# Antibody Fv variants against a Tremellales glutaredoxin-like protein

Target sequence (possibly one domain of the protein): MPPRPPLPRLTLYTGGKECSLCEVAKLELAKVRQVRPFDLELFNIRSPPADVDAKEAKRWRRLYQYDIPVLHLEGARVQKHRINAPALIAALDQWQAQAQADSSLPPQANRADSPPTDRS

Starting Fv: VH: QVQLVQSGAEVKKPGASVKVSCRASGYISLRGRSSWVRQAPGQGLEWMGWIIPLFGTADYSQKLQGRVTMTTDTSTNTVYMELRTLQSDDTAVYYCARGLLRGRYLSGYGPMQVWGQGTTVTVSS VL: DVVMTQSPLSLPVTLGQPASISCRSSQSVSLRPFKGALNWFQQGPGQSPRRLIYKASNRDSGVPDRFSGSGSGTDFTLKISRVEAEDVGVYYCMQNLPDSSTFGGGTKVEIK

The two are predicted to dock like this:
């Protein structure tokens, strides 16, 4: 019996509470979540998680400080500044349809012999 | 078996543009990054950029930003790399490379698992 | 920007002997949510590159088990336990960032 597929993972890169666009984006994501399930991680580029060292933290700020909020779907940048809910729903549906198609691939030599390990 | 087949060799003059195609023969996920890497004669590998065909989102190397554009035609499993304003130091072999994704996991197999045969671009006056 | 430094640049080896290639990054390649995002490639004479190792230590299908990768953070190693004639070529490490990839300068392995 196949396991349930995991939820798609979204990461929202933010600048903290003083970022008004970031707060609007969180509200929009909450609305989308009512109609499409996903896992959400918030990544504050100005106060990142403790396992992010100072050099990496500076890189995230340099990368996104003029673009926050930035939204990734499974590591792919899909939106920035403002959340367009219909476009995000379409992106989630496209991602899931493609993931389903990829899961139906026959076993081949150029595929991993086991599922990928989970990562943080 | 997935193969990446690139367009043929090109000879260009300085100031011209080149557009190299890369078509996948066989199934390949649209969710994976399609990367371009070049190698000047006697030199190492240089990353140029990538595009994610499903979304059309691209990132380019800082060195080439403004001169390179990557596009896709998902109906033919083809990606394109266009390099504009060519100079003699753009003479290189240009490779496309793609990661093969499995199921719902984007990170399973890592990047650049399958490579094209390379396209030689010569820029000379 | 991240700089990937390989050593040695040239590695003459005797058939059947071990070889070791070092790759050091100027910054940790452990980025959330990705850790160990370092890859190794082999390029034989006149050939396209071939991936050997992904995520620091995972061999691709069809890569002989005499190849192994290890390391974390900034320091990574590719080892060949017993060099064979077919192993000649240039080896590259490569790391991924969310916005870019960076190759090392290459290590030429040749039989002495």
């Amino acid at each position: 019996m196949p396991p349930r597929p995991p939820l798609p993972r979204l990461t929202l890169y933010t600048g903290g509470k003083e970022c008004s666009l970031c707060e609007v984006a969180k509200l929009e994501l909450a609305k989308v979540r009512q109609v499409r399930p996903f896992d959400l991680e918030l990544f504050n580029i100005r106060s990142p998680p403790a396992d992010v060292d100072a050099k990496e933290a500076k890189r995230w700020r340099r990368l996104y400080q003029y673009d926050i909020p930035v939204l990734h779907l499974e590591g792919a940048r899909v939106q920035k500044h403002r959340i367009n809910a219909p476009a995000l729903i379409a992106a989630l549906d496209q991602w899931q349809a493609q993931a389903q198609a990829d899961s139906s691939l026959p076993p081949q030599a150029n595929r991993a012999d086991s599922p990928p390990t989970d990562r943080s | 078996q997935v193969q990446l087949v690139q367009s043929g060799a090109e000879v260009k003059k300085p100031g011209a543009s080149v557009k190299v195609s890369c078509r996948a023969s066989g199934y390949i996920s649209l969710r994976g990054r399609s990367s371009w890497v070049r190698q000047a004669p006697g030199q190492g590998l240089e990353w140029m950029g990538w595009i994610i065909p499903l979304f059309g989102t691209a990132d380019y190397s800082q060195k080439l930003q403004g001169r390179v554009t990557m596009t896709t035609d998902t109906s033919t499993n083809t990606v394109y790399m266009e390099l504009r304003t060519l100079q003699s130091d753009d003479t290189a072999v240009y490779y496309c490379a793609r990661g093969l994704l499995r199921g719902r996991y984007l990170s399973g197999y890592g990047p650049m698992q399958v490579w094209g045969q390379g396209t030689t671009v010569t820029v000379s006056s | 920007d991240v700089v990937m430094t390989q050593s040695p640049l040239s590695l003459p080896v005797t058939l059947g002997q071990p070889a070791s290639i070092s790759c050091r990054s100027s910054q940790s390649v452990s980025l959330r949510p990705f850790k160990g995002a370092l890859n190794w490639f082999q390029q034989g004479p006149g050939q396209s590159p071939r991936r050997l190792i992904y995520k620091a230590s995972n061999r691709d299908s069809g890569v002989p088990d005499r190849f192994s990768g290890s390391g974390s953070g900034t320091d990574f190693t590719l080892k060949i336990s017993r060099v064979e004639a077919e192993d000649v070529g240039v080896y590259y490490c490569m790391q991924n960032l969310p916005d870019s990839s960076t190759f090392g300068g290459g290590t030429k392995v040749e039989i002495k």

Heavy- and light-chain residues carry the prefixes H: and L:, target residues carry none, and numbering is sequential along each chain. All structures and binding effects were model predictions, and experiments might differ.

Initially, CDR-H1 lay along the target's W95–D102 helix, and CDR-H2 met both that helix and the strand bearing R77. CDR-L1 and CDR-L3 covered the E56–L63 helix and nearby E41 and D51. Each variant was built on the best design so far, termed the reference.

## 1. H:L30->S/H:G103->S

In summary, H:L30->S/H:G103->S was a neutral change for predicted binding. In CDR-H1, leucine had packed against Q98, whereas serine only grazed Q94. The CDR-H3 serine, like the glycine before it, made little contact. As the pose shifted, H:Y27 left D102 and L105 while H:R31 gained A91 and Q94, perhaps in compensation. Neither substitution was kept.

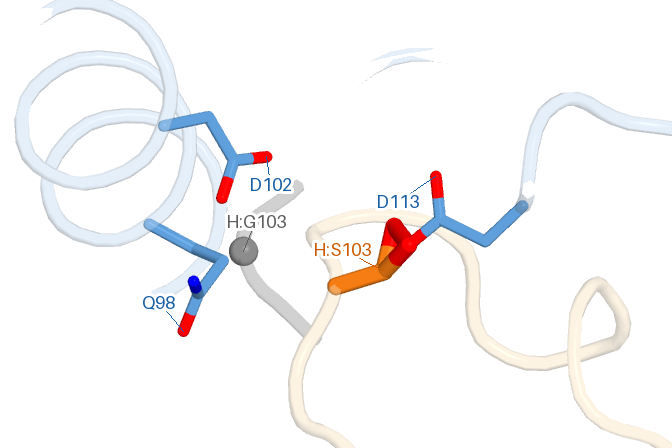
H:G103->S near Q98, D102 and D113, with the old binder laid onto the new pose (old side chain gray, new orange, target blue). Dashes in these pictures mark polar contacts in a single prediction; a bond that most other predictions lack is treated as absent in the text.

## 2. H:T57->A/L:P98->G

According to the prediction, H:T57->A/L:P98->G made the binder far worse at holding the target. H:T57 had only brushed R77, but L:P98 had packed against W60. Glycine removes proline's ring and rigidity, which may have loosened CDR-L3. The variant could not be placed reliably, so its contacts offered no explanation.

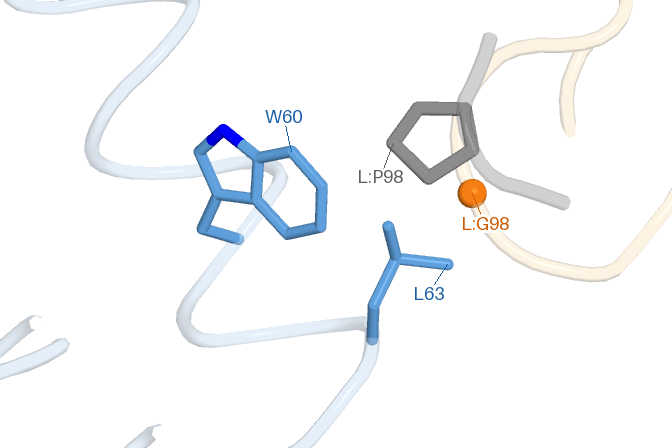
L:P98->G with target W60 and L63.

## 3. H:S107->V/H:G108->L/L:D99->E

Incorporating H:S107->V/H:G108->L/L:D99->E was predicted to boost affinity. In CDR-L3, aspartate had packed only against L63. Glutamate, one methylene longer, also reached Y64 and R77, adding a hydrogen bond and a salt bridge, respectively. In CDR-H3, H:V107 settled against G75 where serine had skimmed R119, while H:108 still lacked a stable contact. The pose shifted and no substitution was isolated, but all three entered the new reference.

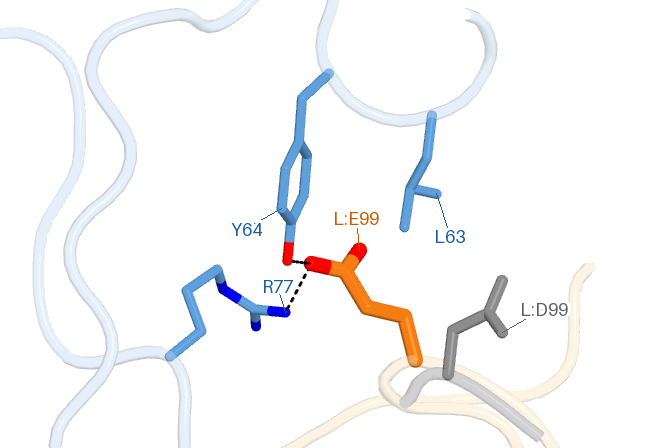
L:D99->E with target L63, Y64 and R77.

## 4. H:Y27->N/L:R32->H/L:P98->M

With H:Y27->N/L:R32->H/L:P98->M, the binder likely ranked below the reference in the model. H:Y27 had hydrogen-bonded to Q98 and D102, whereas the shorter asparagine retained only packing against L105. In CDR-L1, histidine replaced arginine's salt bridges to E41 and D51 with a hydrogen bond to E41. L:M98 still met W60. Either polar loss could have contributed, and the variant was dropped.

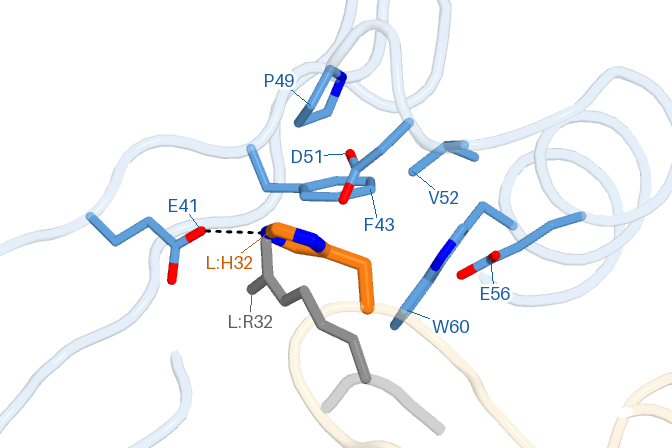
L:R32->H with target E41, F43, P49, D51, V52, E56 and W60.

## 5. H:A58->T/L:R32->H

The H:A58->T/L:R32->H variant showed better predicted binding. In CDR-H2, alanine had scarcely met R77, whereas threonine hydrogen-bonded to it through the backbone. L:H32 now hydrogen-bonded to both E41 and D51 and packed against F43, P49 and V52, suggesting that a polar ring suited this partly acidic, partly hydrophobic patch. Histidine was thus unlikely to explain variant 4 alone, although credit here remained shared. This variant became the reference.

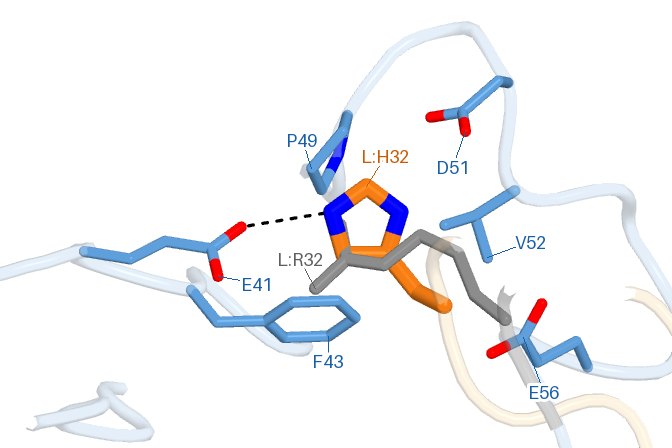
L:R32->H with target E41, F43, P49, D51, V52 and E56.

## 6. H:G110->N/L:S30->D/L:D60->S

Overall, H:G110->N/L:S30->D/L:D60->S was a large predicted setback. L:S30 in CDR-L1 had packed against E56 and made a backbone hydrogen bond to R59. Aspartate lost both, possibly because it fitted poorly beside acidic E56. H:N110 gained a hydrogen bond to the D113 backbone, but the pose shifted and H:V107 left A76 and W95. L:60 in CDR-L2 had no lasting contact either way. The reference stood.

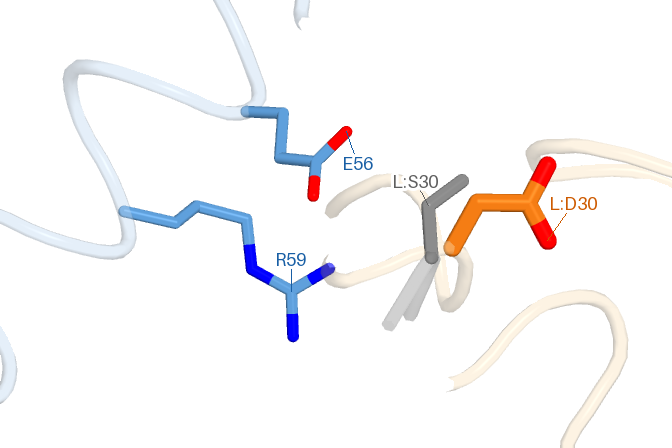
L:S30->D with target E56 and R59.

## 7. H:R33->Y/H:I52->L/L:V29->L

The model indicated that H:R33->Y/H:I52->L/L:V29->L made the binder worse at holding the target. The heavy-chain positions only skirted G75–R77 before and after, and L:29 lost its faint contact with R59. The effect was probably indirect: the pose shifted, H:Y27 lost its bond to Q98, and L:S28 left K55 and E56. The variant was discarded.

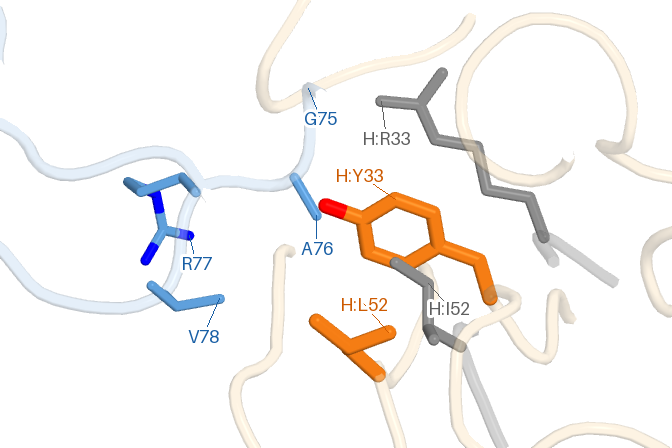
H:R33->Y/H:I52->L with target G75, A76, R77 and V78.

## 8. L:L31->I/L:N58->F/L:S61->R

Introducing L:L31->I/L:N58->F/L:S61->R was expected to reduce affinity. L:L31 had packed against W60, which isoleucine only grazed, perhaps because its branch lies closer to the backbone. In CDR-L2, L:58 remained without a stable contact and L:61 stayed marginal to A112. None was retained.

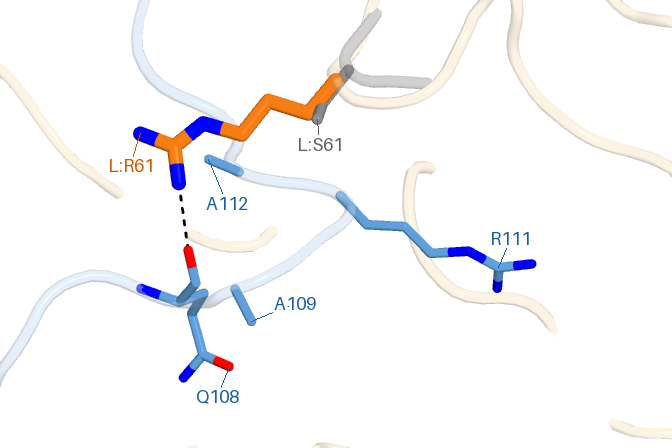
L:S61->R with target Q108, A109, R111 and A112.

## 9. L:S30->D/L:D60->S

With L:S30->D/L:D60->S, the binder likely ranked far below the reference in predicted binding, so the loss in variant 6 did not require H:G110->N. Aspartate again gave up the E56 packing and R59 hydrogen bond, and neighboring L:S28 left K55 and E56. L:S60 merely brushed D113, making L:30 the likelier cause, although the two were never separated. The reference was unchanged.

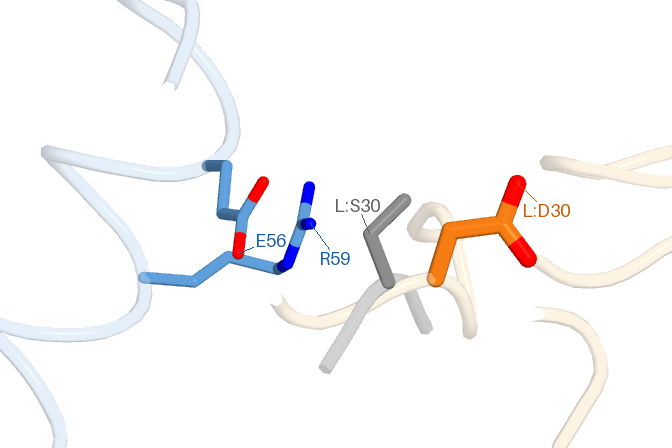
L:S30->D with target E56 and R59.

## 10. H:R31->L/H:G103->L/L:L97->E

The H:R31->L/H:G103->L/L:L97->E variant showed much poorer modelled binding and was dropped. H:R31 had lain along W95, Q98 and A99 and salt-bridged D102. Leucine packed against L73 and W95 but could not pair with the acid, and H:Y27 and H:S29 also lost D102 as the pose shifted. H:L103 gained W95 packing and a backbone bond to D102, apparently too little to compensate. L:E97 lost leucine's packing against R59 and formed no salt bridge despite its opposite charge.

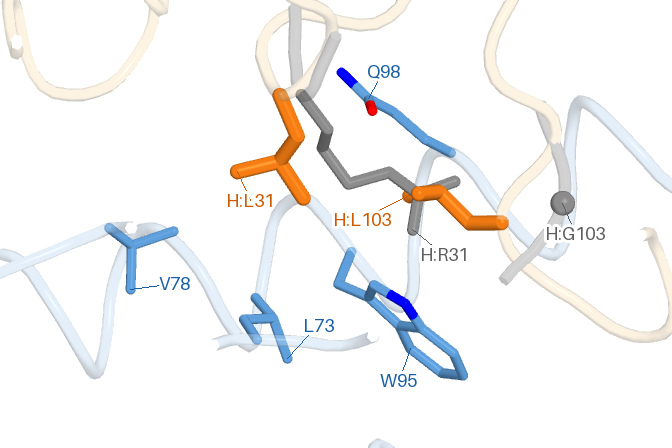
H:R31->L/H:G103->L with target L73, V78, W95 and Q98, the old binder laid onto the new pose.

## 11. H:Y27->Q/H:S29->P/L:L97->T

In summary, H:Y27->Q/H:S29->P/L:L97->T was a large setback for predicted binding. Both CDR-H1 positions disengaged, losing tyrosine's contacts with Q98, D102 and L105 and serine's hydrogen bond to D102, which proline cannot donate. The smaller L:T97 only skimmed R59, where leucine had packed. Any of these losses could have mattered, and the reference stood.

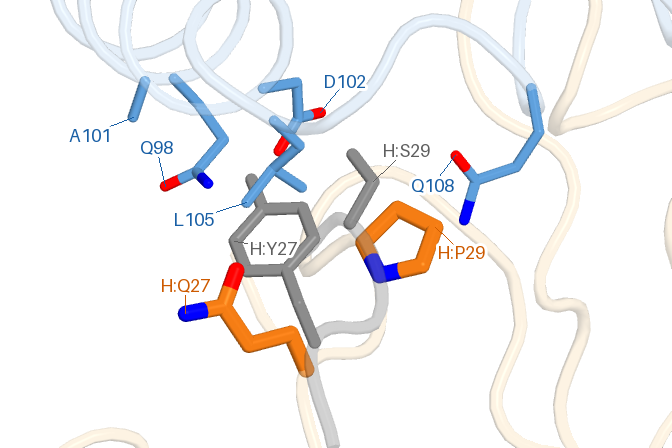
H:Y27->Q/H:S29->P with target Q98, A101, D102, L105 and Q108.

## 12. H:T58->A/L:H32->R/L:E99->D

According to the prediction, H:T58->A/L:H32->R/L:E99->D, which restored three starting residues, made the binder worse at holding the target. Alanine lost the backbone bond to R77. Aspartate kept the R77 salt bridge but lost Y64, suggesting that glutamate's length served mainly to reach that tyrosine. Arginine regained its salt bridges to E41 and D51 but left P49. The reversions were not adopted.

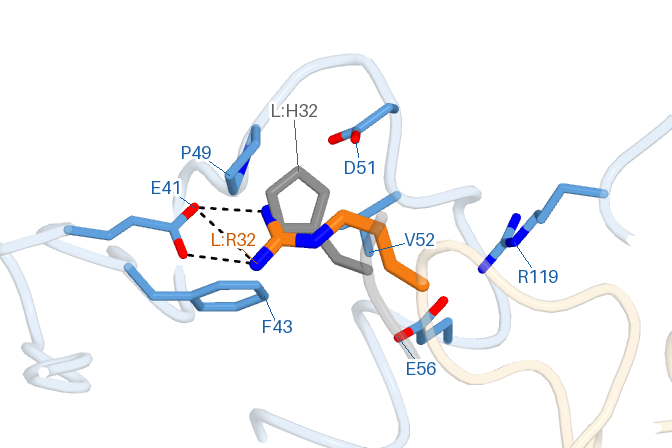
L:H32->R with target E41, F43, P49, D51, V52, E56 and R119.

## 13. H:Y27->H/L:S30->Y/L:E99->M

Incorporating H:Y27->H/L:S30->Y/L:E99->M was predicted to reduce affinity sharply. H:H27 still bonded to D102 and met L105 but lost Q98. L:Y30, like aspartate earlier, lost the E56 packing and R59 bond, so size may have mattered more than charge there. L:M99 packed against L63, Y64 and R77 without glutamate's hydrogen bond or salt bridge. The variant was set aside.

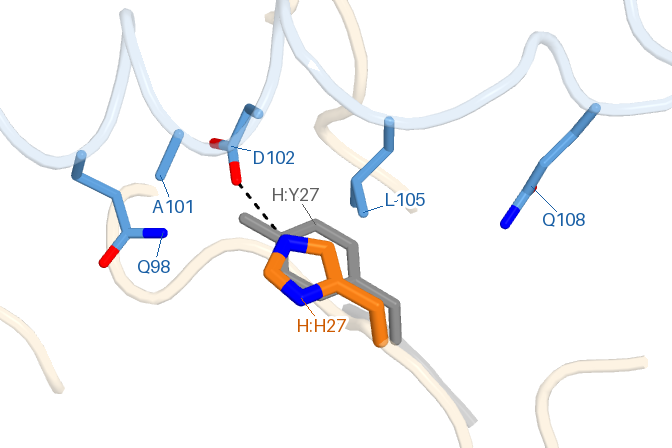
H:Y27->H with target Q98, A101, D102, L105 and Q108.

## 14. H:G110->N/H:Q113->A

With H:G110->N/H:Q113->A, the binder likely ranked below the reference in the model. Asparagine grazed D113 where glycine had no stable contact, and alanine lost glutamine's faint contact with A112. These small changes did not explain the result, although the pose shifted and H:V107 left W95, possibly through altered CDR-H3 shape. Neither was kept.

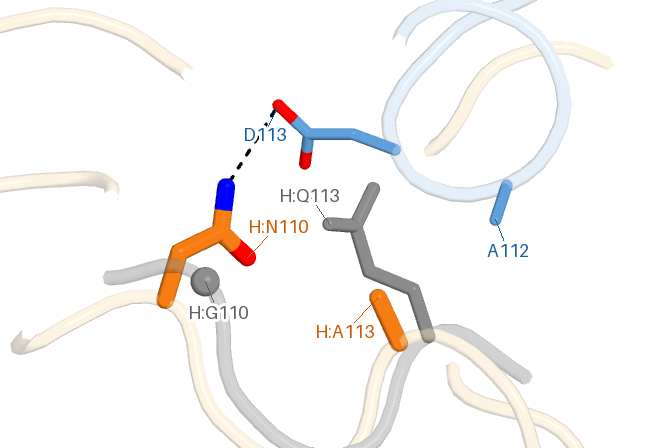
H:G110->N/H:Q113->A with target A112 and D113.

## Final design and target preferences

The best design was variant 5: VH: QVQLVQSGAEVKKPGASVKVSCRASGYISLRGRSSWVRQAPGQGLEWMGWIIPLFGTTDYSQKLQGRVTMTTDTSTNTVYMELRTLQSDDTAVYYCARGLLRGRYLVLYGPMQVWGQGTTVTVSS VL: DVVMTQSPLSLPVTLGQPASISCRSSQSVSLHPFKGALNWFQQGPGQSPRRLIYKASNRDSGVPDRFSGSGSGTDFTLKISRVEAEDVGVYYCMQNLPESSTFGGGTKVEIK

It carried H:A58->T/H:S107->V/H:G108->L/L:R32->H/L:D99->E and was predicted to bind far better than the start, with a confidently modelled interface.

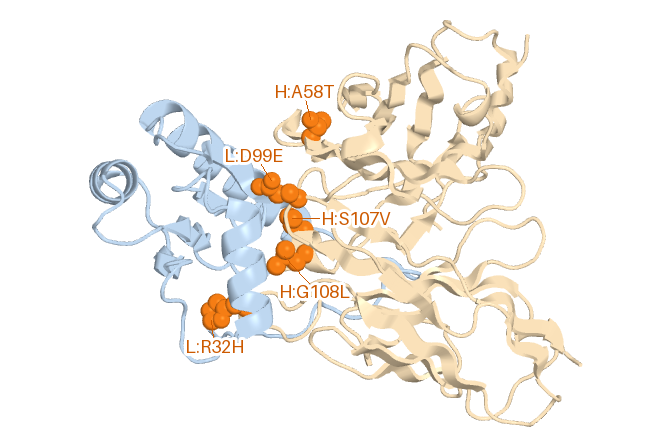
The final complex, with the target pale blue, the binder pale orange and side chains differing from the start as orange spheres.

Because substitutions came in groups, individual preferences remained inferences. Along the W95–D102 helix, the predictions favored tyrosine at H:27, a hydrogen-bond donor at H:29 and arginine at H:31, all converging on D102. Hydrophobic H:L54, H:F55 and H:V107 covered W95. Around R77, they favored threonine at H:58 and, at L:99, an acid long enough to reach Y64 as well, alongside the untested H:D59 salt bridge.

Along the E56–L63 helix, they favored a small serine at L:30, leucines at L:31 and L:97 and proline at L:98, with histidine at L:32 spanning the E41/F43/D51 patch. They weighed against removing D102's polar partners, enlarging L:30, and making L:99 shorter or uncharged. Even substitutions with little direct contact warranted caution, since some accompanied shifted poses and weaker predicted binding.